# Editing a nanobody against a Rieske 2Fe-2S domain-containing protein

A surface that mixes exposed hydrocarbon with charged and hydroxyl groups poses a chemical problem: a binder must cover the nonpolar parts while compensating any polar group that it strips of water. The site considered here, on a Rieske 2Fe-2S domain-containing protein from Spongiibacteraceae, presented such a mixture across its strands and loops.

Target sequence: MQLVIESDGKRELIETPELKPETSVQIDAFKKDLLVVKDASGEVYAIENYCPHAIQKLADGEVIGSMIKCKKHGAVFSLVDGRCIGNERIGNLNKYSVSEVDGAIIIKL

Starting nanobody: QVQLVESGGGLVQAGGSLRLSCAASGFTSPIEEMAWYRQAPGKEREWVAAIITFLGITKYADSVKGRFTISRDNAKNTVYLQMNSLKPEDTAVYYCYVFSGSVYWGQGTQVTVSA

The two are predicted to dock like this:
């Protein structure tokens, strides 16, 4: 899987193994800790690798369906719109723009 | 108590149709997602289709697009999978999945498609 991370007009090219559905991979790029997530349908999302609820990396959590569950306290977030399911007091996922061009995944920070 | 009751599986010849149902009861939190997964002998469980209920969005695996339709009856908390143009490769145990604060799975219903 080819990732092109774009930030402020600069690009970083990263190759990873192809993600299976309902899995994620942690990426360091431009001094940010990113989580690239593939949902059950095969759709790819890019988010900040921290739970909005607590000091906890989302990479340690579970991806199922279109959701990601934080390991600490079990908060669940929609990958589609970033909201915390059932608790509006918890902030949304910090999502980045994702597109696909010629088989490469483009992530804009 | 939460219950997921699947029905509608069976034996059907290739090219035929089946309609699966999953009746969801006992939920105290809003149902946020309803889906179908399937597992063929010797293979990993795979996602088939979903309704993301809070967004009104349906999604399908590429292998079933144009052949399968997921729908729900909000009054009955029931999700359906209409399966048309069935192929032997669709043979699997089909599992109902519901997310409502937690993840819930049905017991599965067998679908067998003969050549």
């Amino acid at each position: 899987m080819q990732l092109v991370i774009e930030s402020d007009g600069k690009r970083e090219l990263i190759e990873t193994p192809e993600l299976k559905p309902e899995t994620s991979v942690q990426i360091d790029a431009f001094k940010k800790d990113l989580l690239v997530v593939k949902d059950a349908s095969g759709e790819v999302y890019a988010i900040e690798n921290y739970c909005p609820h607590a000091i906890q990396k989302l990479a340690d959590g579970e991806v199922i369906g279109s959701m990601i569950k934080c390991k600490k306290h079990g908060a669940v977030f929609s990958l589609v719109d970033g909201r915390c399911i059932g608790n509006e007091r918890i902030g949304n996922l910090n999502k980045y723009s994702v597109s696909e061009v010629d088989g490469a995944i483009i992530i804009k920070l | 108590q939460v219950q997921l009751v699947e029905s509608g599986g069976g034996l059907v010849q290739a090219g035929g149709s089946l309609r699966l149902s999953c009746a969801a009861s006992g939920f105290t939190s809003p149902i946020e997602e309803m889906a179908w997964y399937r597992q063929a002998p010797g293979k990993e469980r795979e996602w088939v289709a979903a309704i993301i209920t809070f967004l009104g969005i349906t999604k399908y695996a590429d292998s079933v697009k144009g052949r399968f339709t997921i729908s729900r009856d909000n009054a009955k908390n029931t999700v359906y999978l209409q399966m048309n143009s069935l192929k032997p490769e669709d043979t699997a145990v089909y599992y109902c999945y519901v997310f409502s604060g937690s993840v819930y799975w049905g017991q599965g219903t067998q679908v067998t498609v003969s050549a």

All structures and outcomes were model predictions, and experiments might show different effects on binding. Each variant was made from the best design so far, called the baseline, and compared with it. Residues were numbered sequentially along each chain, without an antibody scheme.

## 1. I52Y

The CDR2 edit I52Y scored below the starting design and was dropped. The binder's Ile52 had only grazed target Ser66 and Val80, and with tyrosine the nanobody could not be placed reliably. The light contact may have left too little room for a phenol ring.

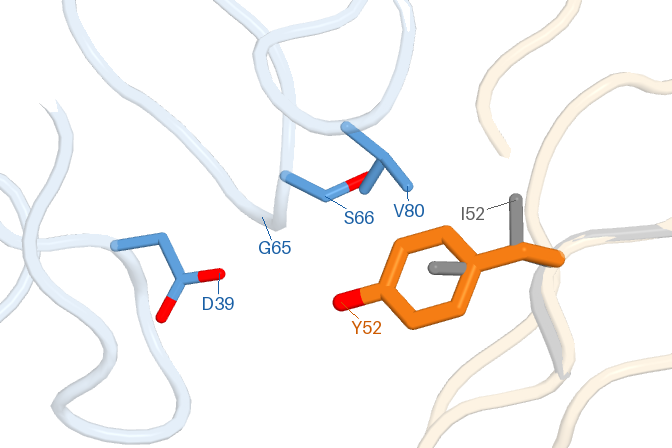
I52Y laid onto the earlier pose, with the old side chain gray, the new one orange, and target Asp39, Gly65, Ser66 and Val80 blue. Each close-up shows one of several predicted models, with close polar atoms joined by dashes; the text follows the consensus of the predictions, so the two can differ.

## 2. E32L

With E32L in CDR1, the variant scored above the baseline and replaced it. Glutamate had formed a salt bridge with target Arg83 and rested against Ile85; leucine gave up the bridge and lay against target Met67 and Ile85. Covering these nonpolar side chains plausibly outweighed the ion pair.

Elsewhere, binder Glu33, Ile52 and Leu55 gained packing against target Gly65, Ser66 and Asp81, respectively. Binder Tyr37 lost its hydrogen bond and packing with target Glu22, and binder Tyr97 eased away from target Ile64.

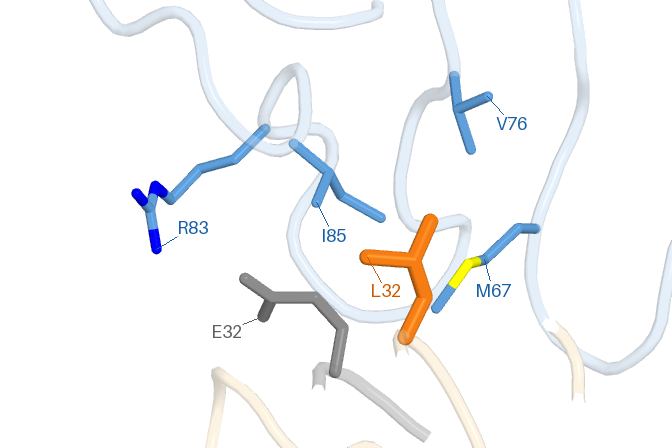
E32L beside target Met67, Val76, Arg83 and Ile85.

## 3. L32I

Exchanging the new leucine for its isomer, L32I, scored far below the baseline. Leucine's contacts with target Met67 and Ile85 gave way to an uncertain pose. Isoleucine branches closer to the backbone, so shape probably mattered here as well as hydrophobicity.

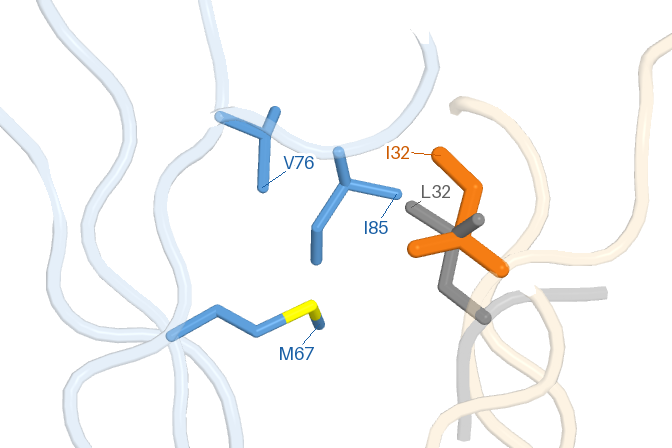
L32I with target Met67, Val76 and Ile85.

## 4. I52F

The I52F variant in CDR2 scored far below the baseline. Binder Ile52 had by now settled against target Ser66, whereas phenylalanine yielded no dependable complex. Since rings with and without a hydroxyl both fared poorly, aromatic bulk was the likelier difficulty.

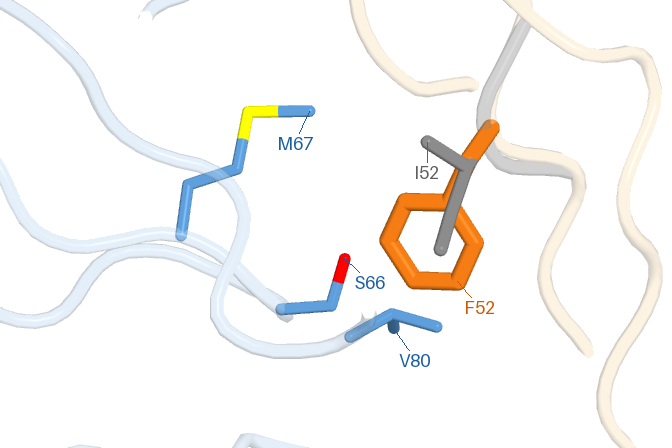
I52F laid onto the earlier pose, near target Ser66, Met67 and Val80.

## 5. F99V

Shortening a CDR3 side chain through F99V gave a variant that scored far below the baseline. Binder Phe99 had spanned target Ile64, Met67 and Val76, a hydrophobic patch on the strands. Valine probably could not reach across it, although the pose was too uncertain to show this.

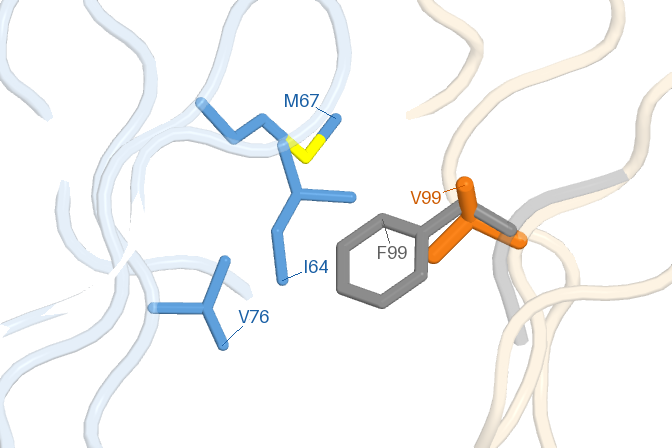
F99V laid onto the earlier pose, facing target Ile64, Met67 and Val76.

## 6. I52H and F54H

Together, the CDR2 edits I52H and F54H scored far below the baseline. Binder Ile52 had contacted target Ser66, and binder Phe54 had leaned on target Arg83 and Ile85. No reliable arrangement emerged with two polar imidazoles in their place, and this variant alone could not separate their effects.

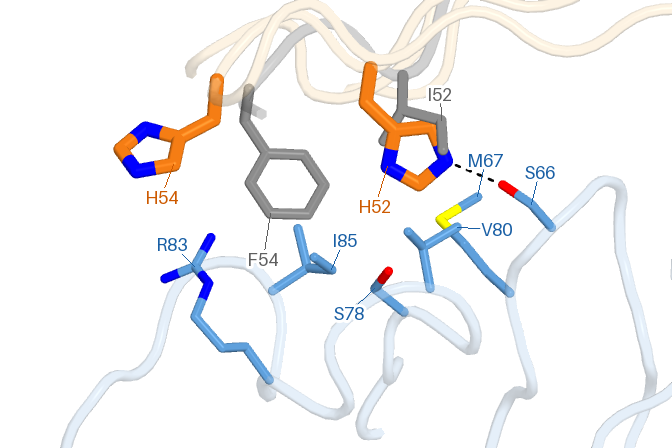
I52H and F54H among target Ser66, Met67, Ser78, Val80, Arg83 and Ile85.

## 7. F99W

Enlarging the CDR3 ring with F99W scored far below the baseline. Phenylalanine had fitted against target Ile64, Met67 and Val76, but tryptophan left the binding mode unresolved. Taken with the valine result, this suggested a patch suited to a side chain of about phenylalanine's size.

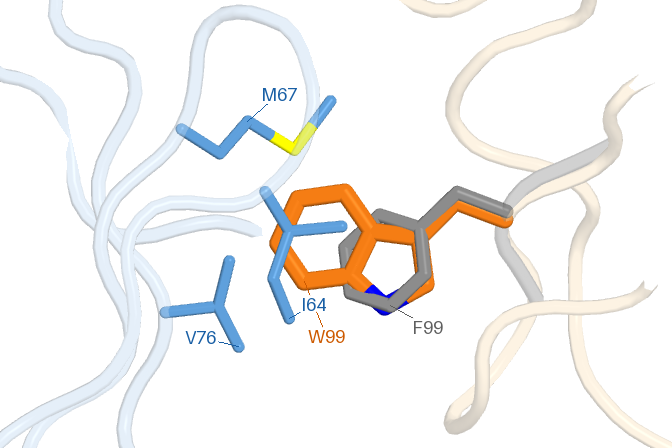
F99W opposite target Ile64, Met67 and Val76.

## 8. F54H

On its own, F54H scored above the baseline and was carried forward. Histidine kept phenylalanine's contact with target Ile85 but lost that with Arg83. A smaller, more polar ring may have better suited this partly charged region. The result also pointed to I52H, alone or in combination, as the liability in the double histidine variant.

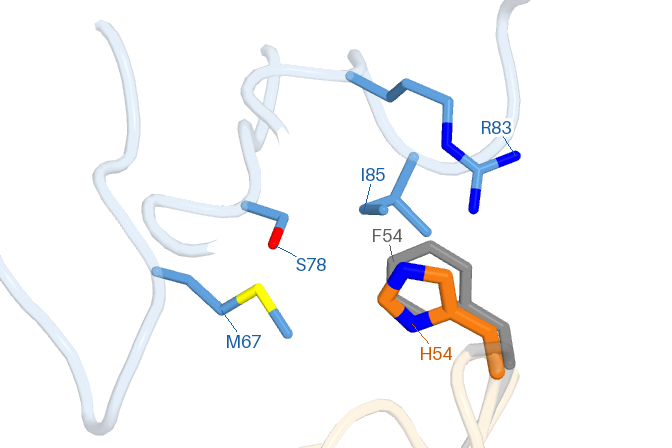
F54H near target Met67, Ser78, Arg83 and Ile85.

## 9. Y97M

At the base of CDR3, Y97M scored far below the baseline. Tyrosine had brushed target Glu22, Ile64 and Gly65, while methionine brushed only Ile64. Binder Tyr37 regained its hydrogen bond to target Glu22, and binder Val103 gained packing against target Ile64. These contacts did not explain so large a fall; the tyrosine may have supported the nanobody's own structure.

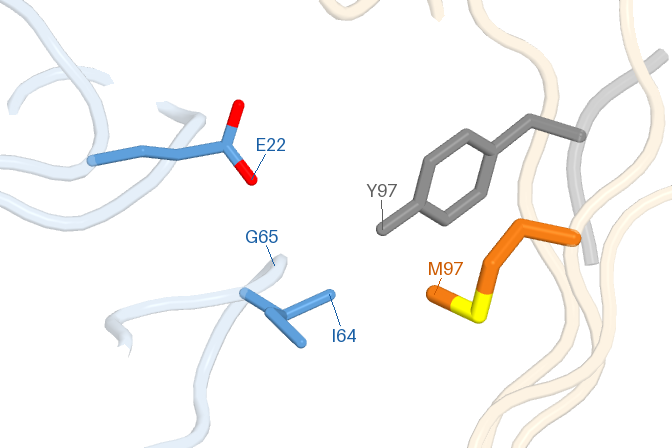
Y97M alongside target Glu22, Ile64 and Gly65.

## 10. I57L

The CDR2 edit I57L scored above the baseline and was retained. Both isomers made only glancing contact with target Val80, but binder His54 now formed a hydrogen bond with target Asp81. The benefit may therefore have been indirect, arising from a small adjustment of the loop.

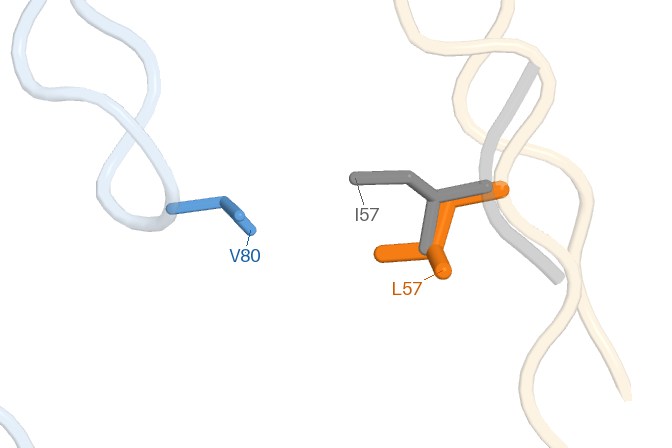
I57L next to target Val80.

## 11. L57P

When L57P placed proline at the same position, the variant scored far below the baseline. Leucine had merely skimmed target Val80, yet its replacement left no trustworthy pose. Proline restricts the backbone and lacks an amide hydrogen, so it may have distorted CDR2.

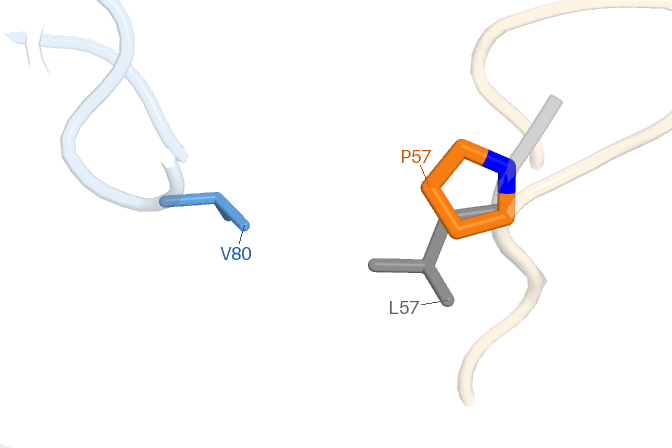
L57P laid onto the earlier pose, beside target Val80.

## 12. T53V and G56D

The paired CDR2 edits T53V and G56D scored above the baseline, and both were kept. Neither position touched the target consistently before or after, so the contacts offered no explanation. Replacing a hydroxyl with a methyl group and a flexible glycine with aspartate might have altered the loop's preferred shape, but neither edit could be credited separately.

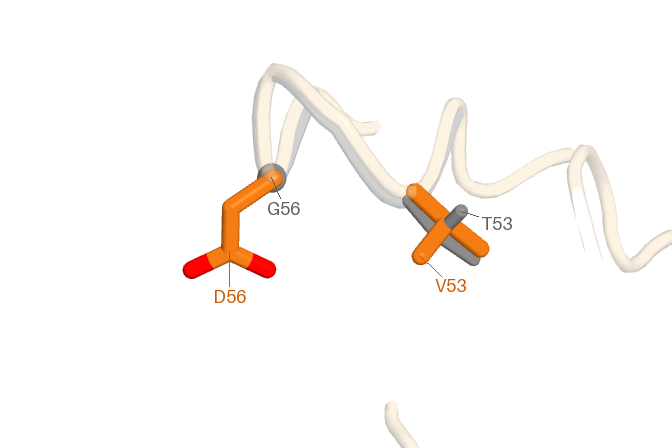
T53V and G56D, with no target residue close enough to be drawn.

## 13. E33T

In CDR1, E33T scored far below the baseline. Glutamate had lain against target Gly65 and hydrogen-bonded to both the backbone and side chain of Ser66, whereas threonine only grazed target Met67. Binder His54 also lost packing against target Asp81. Threonine was probably too short to reach the serine, and new hydrogen bonds from binder Lys59 to target Tyr45 and Ser66 apparently did not compensate.

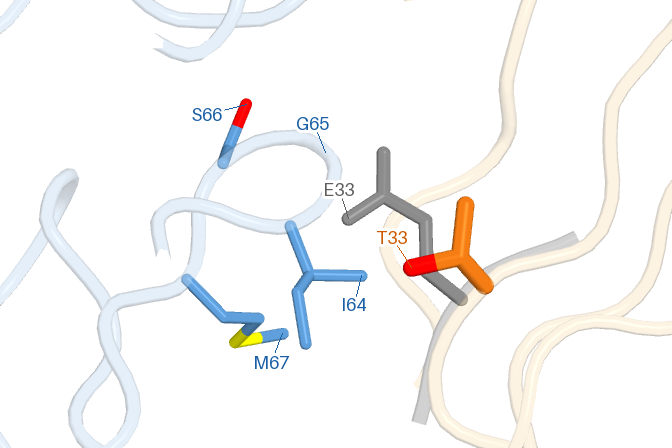
E33T with target Ile64, Gly65, Ser66 and Met67.

## 14. L32H and E33Q

A variant combining L32H and E33Q in CDR1 scored far below the baseline. In that baseline, binder Leu32 covered target Val76 and Ile85, while binder Glu33 engaged target Gly65 and Ser66. The edited nanobody had no well-defined placement. Added polarity at position 32, lost charge at position 33, or both could have been responsible.

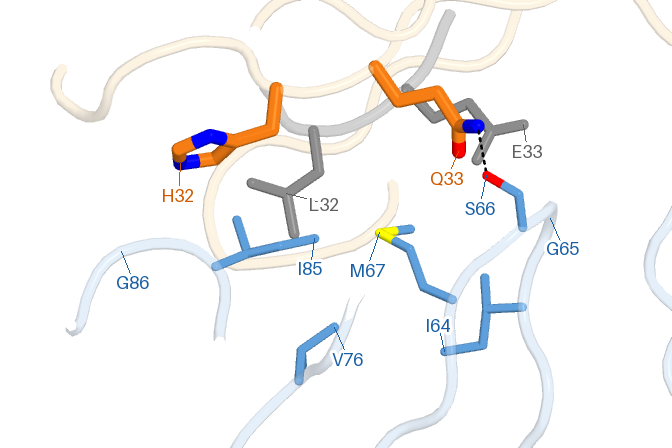
L32H and E33Q near target Ile64, Gly65, Ser66, Met67, Val76 and Ile85.

## 15. E33D

The charge-preserving edit E33D scored far below the baseline. Aspartate, one methylene shorter, lost glutamate's hydrogen bonds and only lightly touched target Gly65, Ser66 and Met67. The backbone of binder Gly101 gained a hydrogen bond to target Lys69, but binder His54 and Leu55 lost packing against target Asp81. As with threonine, insufficient reach seemed the likely cause.

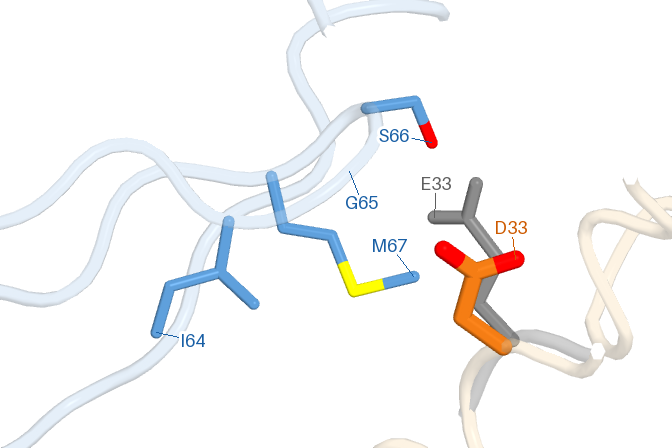
E33D facing target Ile64, Gly65, Ser66 and Met67.

## 16. K59F

With K59F in CDR2, the nanobody scored far below the baseline. Lysine had formed salt bridges with target Asp39 and Glu43 and a hydrogen bond with Ser41; phenylalanine produced no credible pose. An uncharged ring can supply none of these bonds and presumably left the acidic patch without a partner.

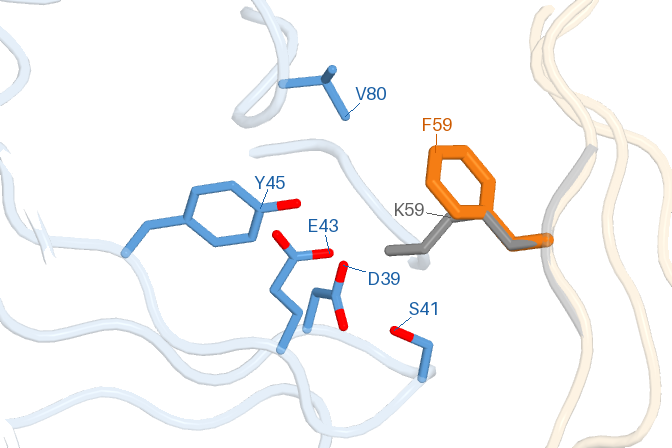
K59F laid onto the earlier pose, among target Asp39, Ser41, Glu43, Tyr45 and Val80.

## What the predictions favored

The best design was variant 12, which carried E32L, T53V, F54H, G56D and I57L. It scored far above the starting nanobody, and its interface was predicted with confidence.

Final sequence: QVQLVESGGGLVQAGGSLRLSCAASGFTSPILEMAWYRQAPGKEREWVAAIIVHLDLTKYADSVKGRFTISRDNAKNTVYLQMNSLKPEDTAVYYCYVFSGSVYWGQGTQVTVSA

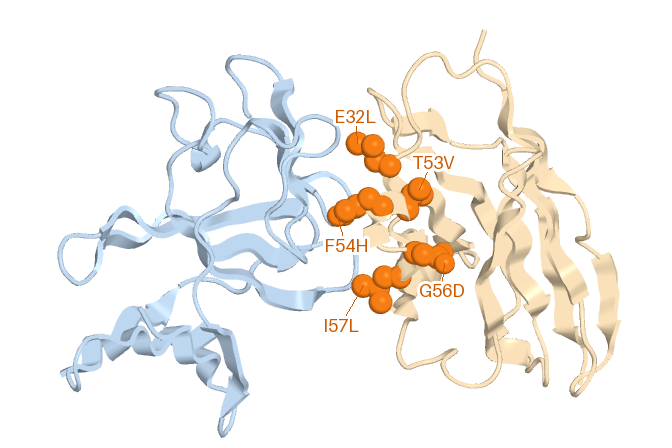
The whole final complex, with the target pale blue, the binder pale orange and the side chains that differ from the start as orange spheres.

The predictions favored closely fitted hydrophobic side chains over the target's nonpolar surface: binder Phe99 on target Ile64, Met67 and Val76, and binder Leu32 on target Val76 and Ile85. The polar regions called for long, charged side chains, with binder Glu33 reaching target Ser66 and binder Lys59 meeting target Asp39, Ser41 and Glu43.

Within CDR2, the preferred residues were aliphatic Ile52 against target Ser66 and the small polar ring of His54 against target Asp81 and Ile85. Binder Leu57 and the Val53–Asp56 pair were also favored, despite little or no direct contact. Binder Trp47 on target Ala40 and Ser41, and binder Leu55 on target Val80 and Asp81, completed the modelled interface but were never varied.

The predictions argued against rings at binder position 52, shorter side chains at 33, a much smaller or larger residue at 99, proline at 57, methionine at 97 and an aromatic replacement for Lys59. Even isoleucine for Leu32 and aspartate for Glu33 were strongly disfavored, suggesting that this target required matching shape and reach as well as matching polarity.